The target was an acyl carrier protein from Amycolatopsis magusensis, or possibly one domain of it. The site comprised helical surfaces and adjoining loops, mixing hydrophobic, polar and charged side chains.

Target sequence: MEKSTLADPREAEHLAEIADIVADLLSTTPERAAAAEDLLADFGIDSLVLIELFIRLERRYAVSISEDNITAVTSLRSVYEIVAERAGWLA

Starting nanobody: QVQLQESGGGLVQAGGSLRLSCAASGNLSRIILTGWYRQAPGKERELVAGIFSNGRTNYADSVKGRFTISRDNAKNTVYLQMNSLKPEDTAVYYCAVLRRLSGRFSDYNLYWGQGTQVTVSS

Folding the sequences together gives this model.
């Protein structure tokens, strides 16, 4: 009997979806959004754009994101991790 | 109901410094973001600097290394220290506060100050 891993079996699909949302907000491509080390710093984004990002994520995935999660954002990976935790994707 | 009072604007020569203050009063619960924005004549309002409730900061590329945002929680005041000022920094500077009204981000109020003029002469 094989142990299940605590990983998102649809990680690539979820990352792509989130990359599309971020790219739309930043008026860039999903590839450039995924490559950024710090979305706030690398794109010089308005802090209010980050709030709009979380509004879209809460709506898209039917989750509630905490204030502390907002401040953890750096890369696209970090955004994915926030949503994955709240949405229960890590089975 | 958040009231914002900006101060510290004025006329300064290029290379000079100014410190803007934004004092907040009223219902200050669940403030998650305080920011400074600026608007030059004929241009859209743009972010200058923001500070999140946990102290994380963000700056526009055009001001990085020259401007510093900070917060004094005891005075409910956010500051913008502006050094090495350039003529292109000339604008009306606005303080903004985002206050979340519930556990959903779509339920928020955004409050704006009246603005303070900064003029940098060449």
């Amino acid at each position: 009997m094989e142990k299940s891993t605590l990983a998102d079996p649809r990680e690539a699909e979820h990352l792509a979806e989130i990359a599309d949302i971020v790219a739309d907000l930043l008026s860039t491509t999903p590839e450039r959004a995924a490559a950024a080390e710090d979305l706030l710093a690398d794109f010089g984004i308005d802090s209010l754009v980050l709030i709009e990002l979380f509004i879209r994520l809460e709506r898209r995935y039917a989750v509630s994101i905490s204030e502390d999660n907002i401040t953890a954002v750096t890369s696209l990976r970090s955004v994915y991790e926030i949503v994955a935790e709240r949405a229960g994707w890590l089975a | 109901q958040v009231q914002l009072q900006e101060s510290g604007g004025g006329l300064v020569q290029a290379g000079g410094s100014l410190r803007l203050s934004c004092a907040a009063s009223g219902n200050l619960s669940r403030i998650i973001l305080t920011g400074w924005y600026r608007q030059a004549p004929g241009k859209e309002r743009e972010l200058v600097a923001g500070i999140f409730s946990n102290g994380r900061t963000n700056y526009a590329d055009s001001v990085k290394g020259r401007f510093t945002i900070s917060r004094d929680n005891a005075k409910n005041t956010v500051y913008l220290q502006m050094n090495s000022l350039k003529p292109e920094d000339t604008a009306v500077y606005y303080c903004a506060v985002l206050r979340r009204l519930s556990g959903r981000f779509s339920d928020y109020n955004l409050y704006w100050g009246q603005g303070t003029q900064v003029t940098v002469s060449s």

Residues are numbered sequentially along each chain, not by an antibody scheme. All structures and binding effects were computed, and however reasonable they seem, none was measured. Each variant was made from, and compared with, the best design so far, called the parent. All changes were in the nanobody.

## Variant 1: I32Q and N58L

Ile32 in CDR1 rested against target Glu67, and Asn58 in CDR2 hydrogen-bonded to the backbone of target Ile45. Predicted affinity decreased, and the parent was kept. No reliable binding pose emerged. Leucine cannot make that side-chain hydrogen bond, but either change could have been responsible.

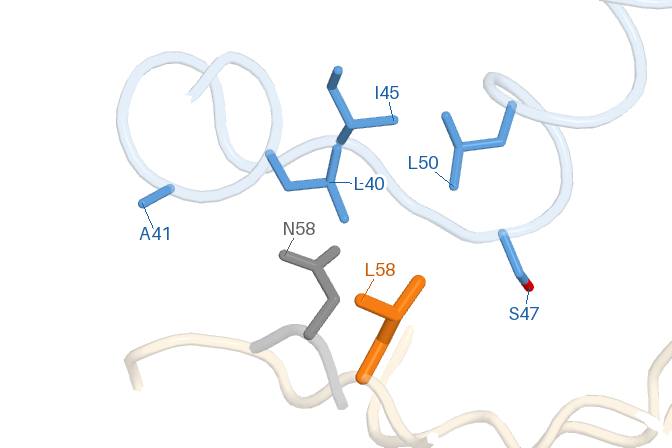
N58L near target Ile45 and Ser47, with the old side chain gray, the new one orange and target residues blue. Only one of the repeated predictions is pictured each time, with dashes for its possible hydrogen bonds; the description keeps to bonds found in a majority of the models.

## Variant 2: F52R and G103R

Phe52 in CDR2 packed against target Ser47, Ile70 and Thr71, while the backbone of Gly103 in CDR3 hydrogen-bonded to target Ser64. The pair was expected to hurt and was dropped. The complex could not be modelled confidently. A charge may have suited the partly hydrophobic surroundings of Phe52 poorly, though neither change was tested alone.

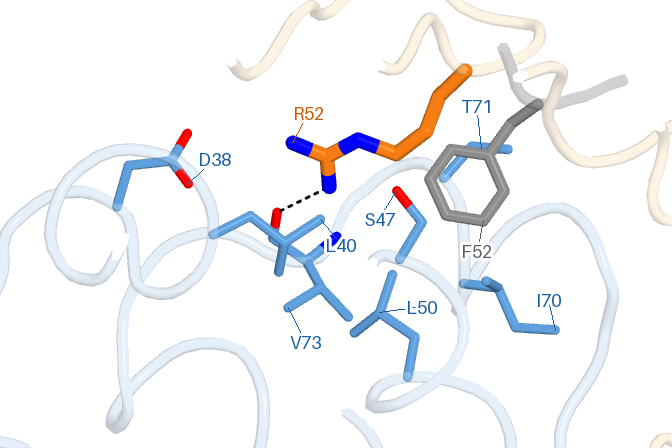
F52R beside target Ser47, Ile70 and Thr71.

## Variant 3: N58Q and F105I

Asn58 bonded to the target's Ile45 backbone. Phe105 in CDR3 lay against target Ile51, Phe54, Ile55, Glu58, Ile65 and Ile70. Computed binding went up, making this the parent.

Gln58 kept the Ile45 bond, added hydrogen bonds to target Ser47 and touched target Asp46, plausibly through its longer reach. Ile105 retained the hydrophobic patch except for Ile51. Elsewhere, binder Arg100 gained a salt bridge to target Glu67, while binder Tyr37 lost its hydrogen bond to Asp46. The credit could not be divided between the changes.

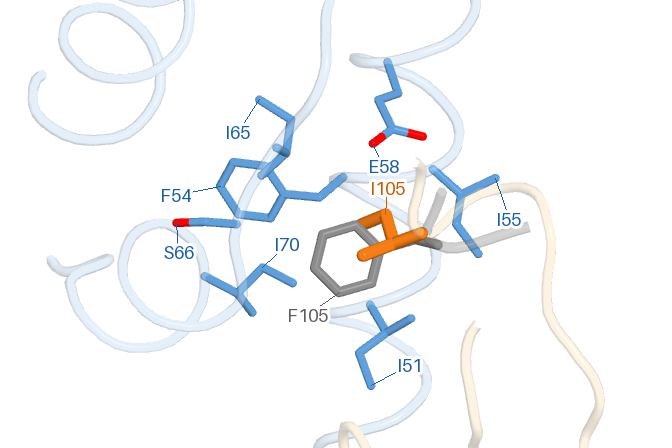
F105I among target Phe54, Ile55, Ile65 and Ile70.

## Variant 4: Q58R and S106Q

Gln58 bonded to target Ile45 and Ser47. Ser106 in CDR3 touched target Ile55 and hydrogen-bonded to target Glu58 and Arg59. This variant was predicted to bind far worse and was discarded. It had no dependable pose; the longer side chains may have disrupted either set of hydrogen bonds.

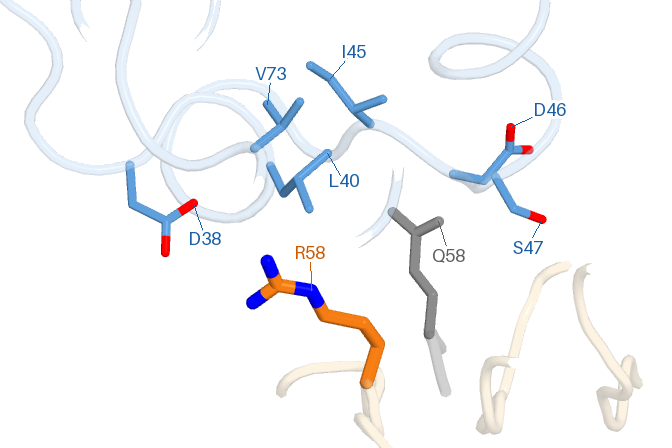
Q58R near target Ile45, Asp46 and Ser47.

## Variant 5: G103H

Gly103 bonded to target Ser64 through its backbone. Predicted affinity was essentially unchanged, so glycine stayed. Histidine only grazed Ser64, suggesting that the position tolerated a side chain and that this bond was not critical.

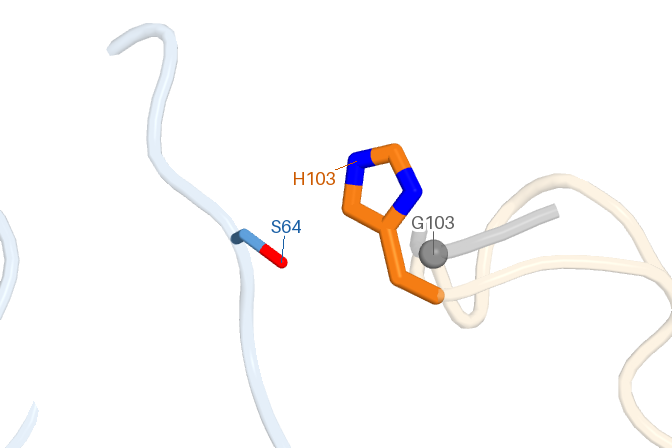
G103H beside target Ser64.

## Variant 6: L33F

Leu33 in CDR1 contacted target Ser47 and Leu48. The change was expected to enhance affinity and was carried forward. Phe33 kept both contacts and also reached target Ile51, its ring probably covering more of this hydrophobic helix face.

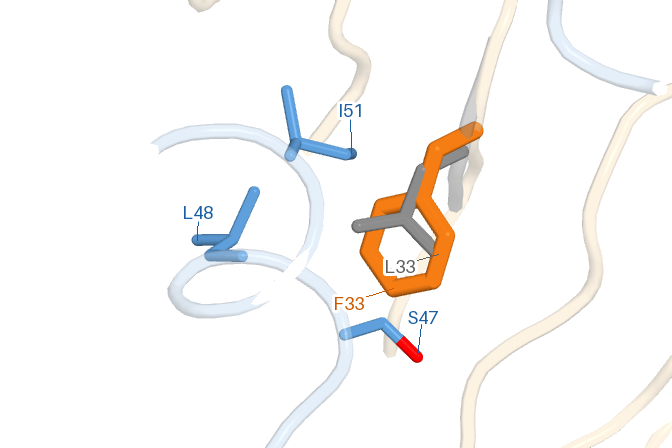
L33F with target Ser47, Leu48 and Ile51.

## Variant 7: R56V

Arg56 in CDR2 had formed a salt bridge to target Asp38 in the starting design, but in the parent it merely leaned on target Thr71. Computed binding went up sharply, and valine was adopted.

Val56 still touched Thr71, while in CDR3, Arg104 gained packing and a hydrogen bond to target Ala62. A compact side chain may have provided the same local contact without the cost of confining a flexible, charged one, although the contacts did not fully explain so large a gain.

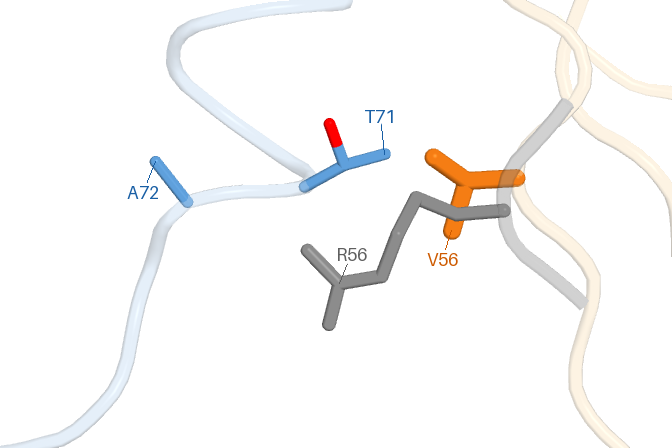
R56V beside target Thr71 and Ala72.

## Variant 8: G103A and Y108E

Gly103 bonded to target Ser64, and Tyr108 in CDR3 lay against target Ile55. Predicted affinity decreased greatly, so the parent stood.

Ala103 only brushed Ile55, Glu108 made no lasting contact, and binder Arg104 left target Glu58 and Ala62. Since histidine had been tolerated at 103, exchanging the ring at 108 for a charge seemed the likelier cause, but this was not isolated.

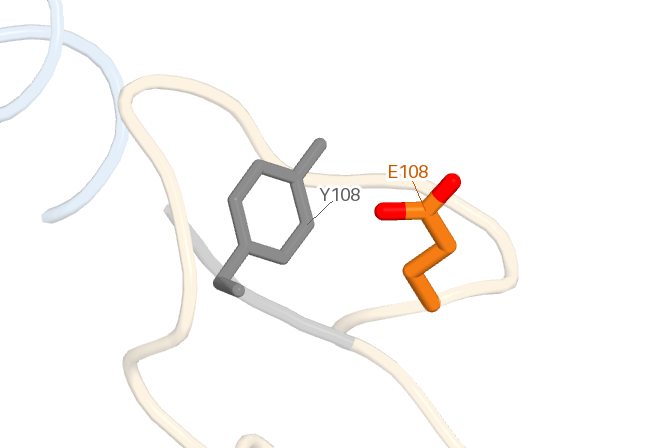
Y108E, with the old binder laid onto the new pose and no target residue close enough to be drawn.

## Variant 9: S106T

Ser106 sat against target Ile55, Glu58 and Arg59, hydrogen-bonding to the latter two. The change was expected to reduce affinity severely and was not kept. Thr106 still bonded to Glu58 and gained a bond to the Ile55 backbone, but lost the one to Arg59, and binder Arg104 left target Ala62. The added methyl group may have shifted a closely fitted loop.

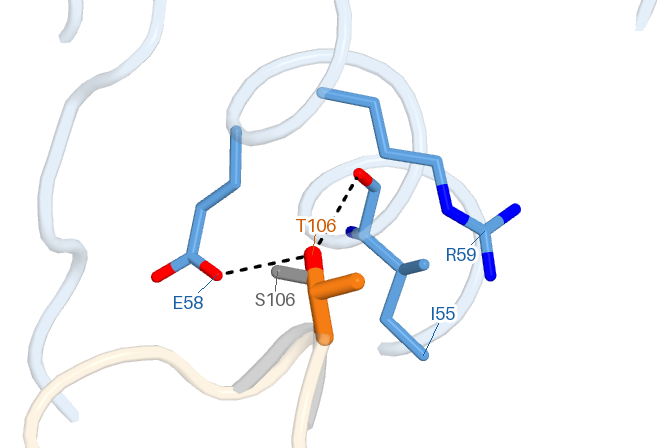
S106T with target Ile55, Glu58 and Arg59.

## Variant 10: L110F

Leu110 in CDR3 packed against target Leu48. The variant was predicted to bind much worse, and leucine remained. Phe110 still touched Leu48, but binder Phe33 no longer did, and the bond from Gly103 to target Ser64 disappeared. The ring probably crowded its neighbors.

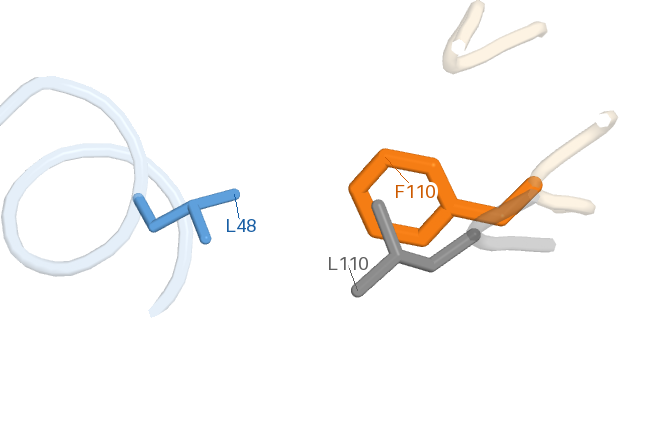
L110F against target Leu48.

## Variant 11: I105V

Ile105 contacted target Phe54, Ile55, Glu58 and Ile65. Computed binding went down steeply, leaving the parent in place. Val105 kept its backbone bond to Glu58 but packed only against Ile55. One carbon shorter, it was apparently too small to fill a patch that isoleucine and phenylalanine had both reached across.

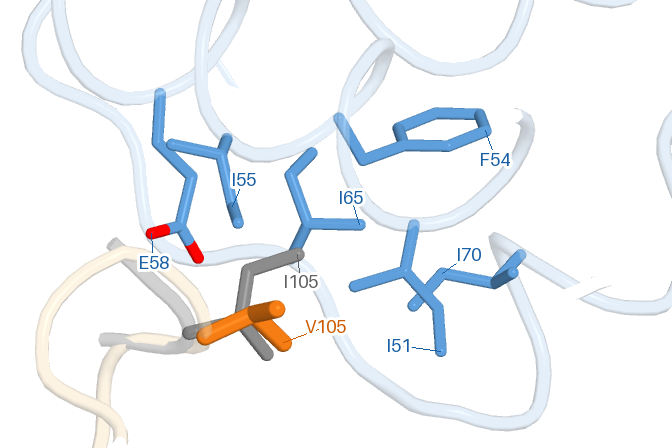
I105V near target Phe54, Ile55 and Ile65.

## Variant 12: L98F

Leu98 in CDR3 touched target Ile51. Predicted affinity increased, and the variant became the parent. Phe98 spanned target Leu48, Ile51 and Ile55, successive turns on one helix face, and probably buried more nonpolar surface. Binder Asn54 also came into contact with target Glu67.

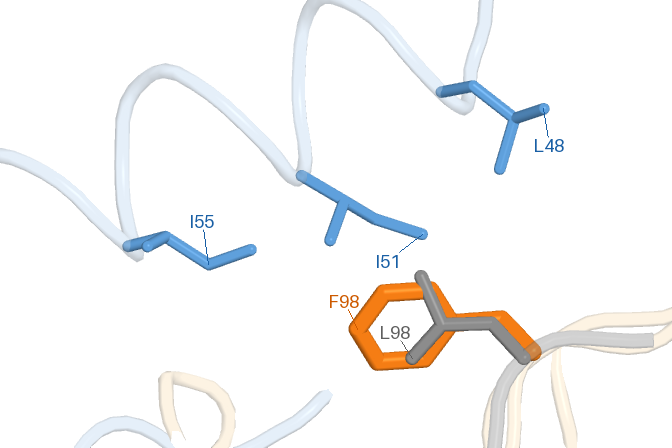
L98F with target Leu48, Ile51 and Ile55.

## Variant 13: F52L

Phe52 lay among target Ser47, Ile51, Ile70 and Thr71. The change was expected to hurt badly and was rejected. Leu52 reached only Ser47, and neighboring binder residues Ser53 and Asn54 lost their hold on target Glu67. The ring seemed both to fill this space and to position CDR2.

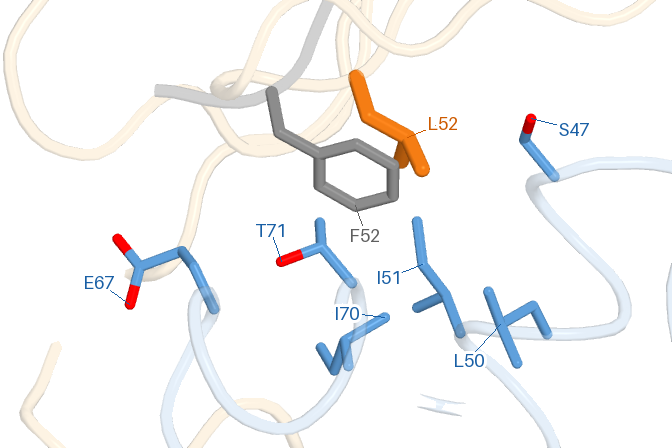
F52L near target Ser47, Ile51, Ile70 and Thr71.

## Variant 14: S106R

Ser106 hydrogen-bonded to target Glu58 and Arg59. With arginine, computed binding went down, so serine was retained. Arg106 formed a salt bridge with Glu58 but lost the backbone bond to Arg59, and binder Arg104 no longer packed on target Glu58 or Ala62. As with threonine, extra bulk may have disturbed the loop, here outweighing a favorable charge pair.

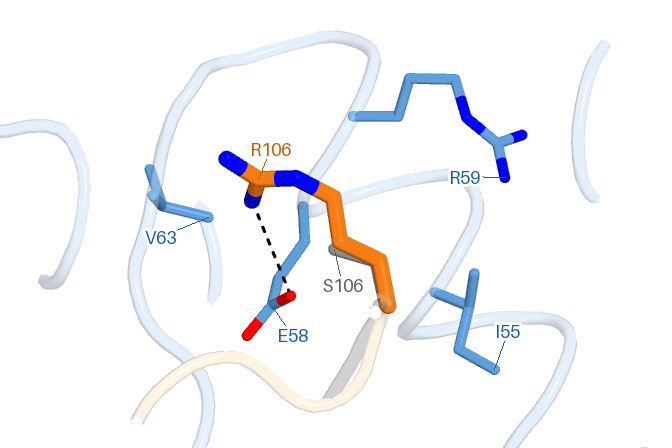
S106R beside target Ile55, Glu58 and Arg59.

## Variant 15: F33Y

Phe33 covered target Ser47, Leu48 and Ile51. Predicted affinity held about level, and the parent was kept. Tyr33 made the same contacts, though binder Phe98 lost touch with Leu48. The hydroxyl apparently added nothing useful to the ring.

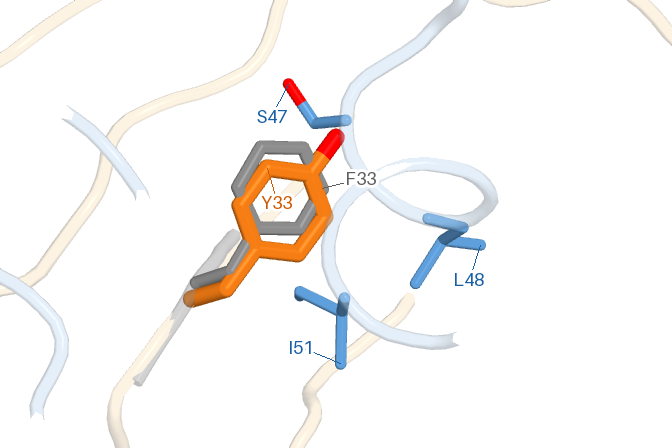
F33Y with target Ser47, Leu48 and Ile51.

## Variant 16: F52W and R104F

Phe52 contacted target Ser47, Ile51, Ile70 and Thr71. Arg104 lay against target Glu58 and Ala62, bonding to the latter's backbone. Together the changes were expected to reduce affinity, and neither was kept.

Trp52 retained these contacts and added target Glu67, while Phe104 touched target Glu58, Val63 and Ser64 without the Ala62 bond. Binder Gln58 and Ser106 also lost hydrogen bonds. Crowding by tryptophan or the loss of arginine could each have contributed.

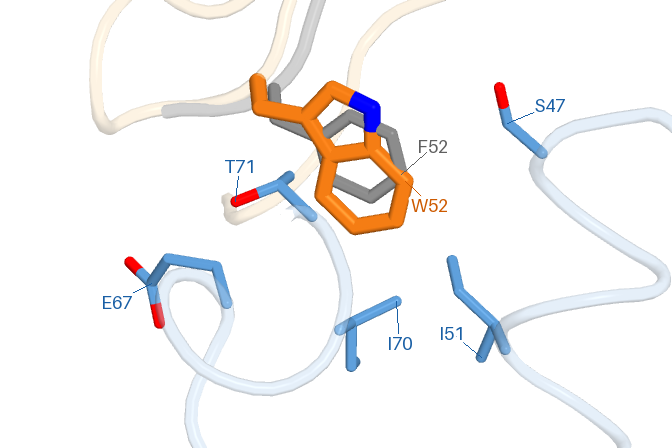
F52W among target Ser47, Ile51, Glu67, Ile70 and Thr71.

## The resulting design

The best design was variant 12, carrying L33F, R56V, N58Q, L98F and F105I. It had a confidently modelled interface and was predicted to bind far better than the starting nanobody.

Final sequence: QVQLQESGGGLVQAGGSLRLSCAASGNLSRIIFTGWYRQAPGKERELVAGIFSNGVTQYADSVKGRFTISRDNAKNTVYLQMNSLKPEDTAVYYCAVFRRLSGRISDYNLYWGQGTQVTVSS

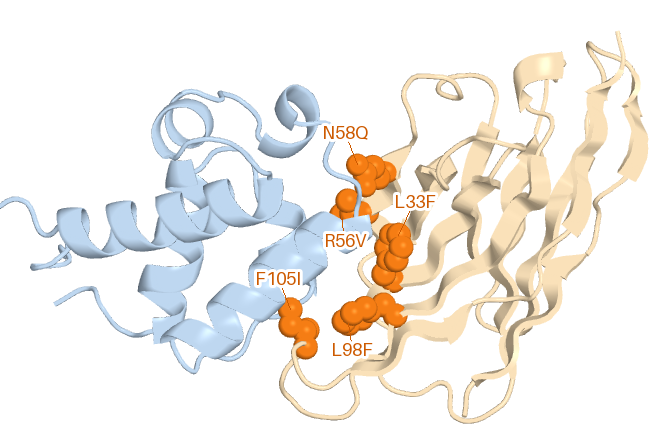
The final complex, with the target pale blue, the binder pale orange and side chains differing from the start as orange spheres.

The predictions favored well-fitted hydrophobic coverage of target Leu48, Ile51, Phe54, Ile55, Ile65 and Ile70. On the binder, this meant aromatic rings at 33 and 98, phenylalanine at 52, isoleucine at 105 and leucine at 110, with compact valine at 56 against target Thr71. Around this core, they favored serine at 106 for target Glu58 and Arg59. Evidence for glutamine at 58, arginine at 104 and tyrosine at 108 was weaker, coming from paired changes.

The predictions disfavored smaller side chains at 52 or 105 and larger ones at 106 or 110. Even a new salt bridge did not compensate when the surrounding fit was disturbed.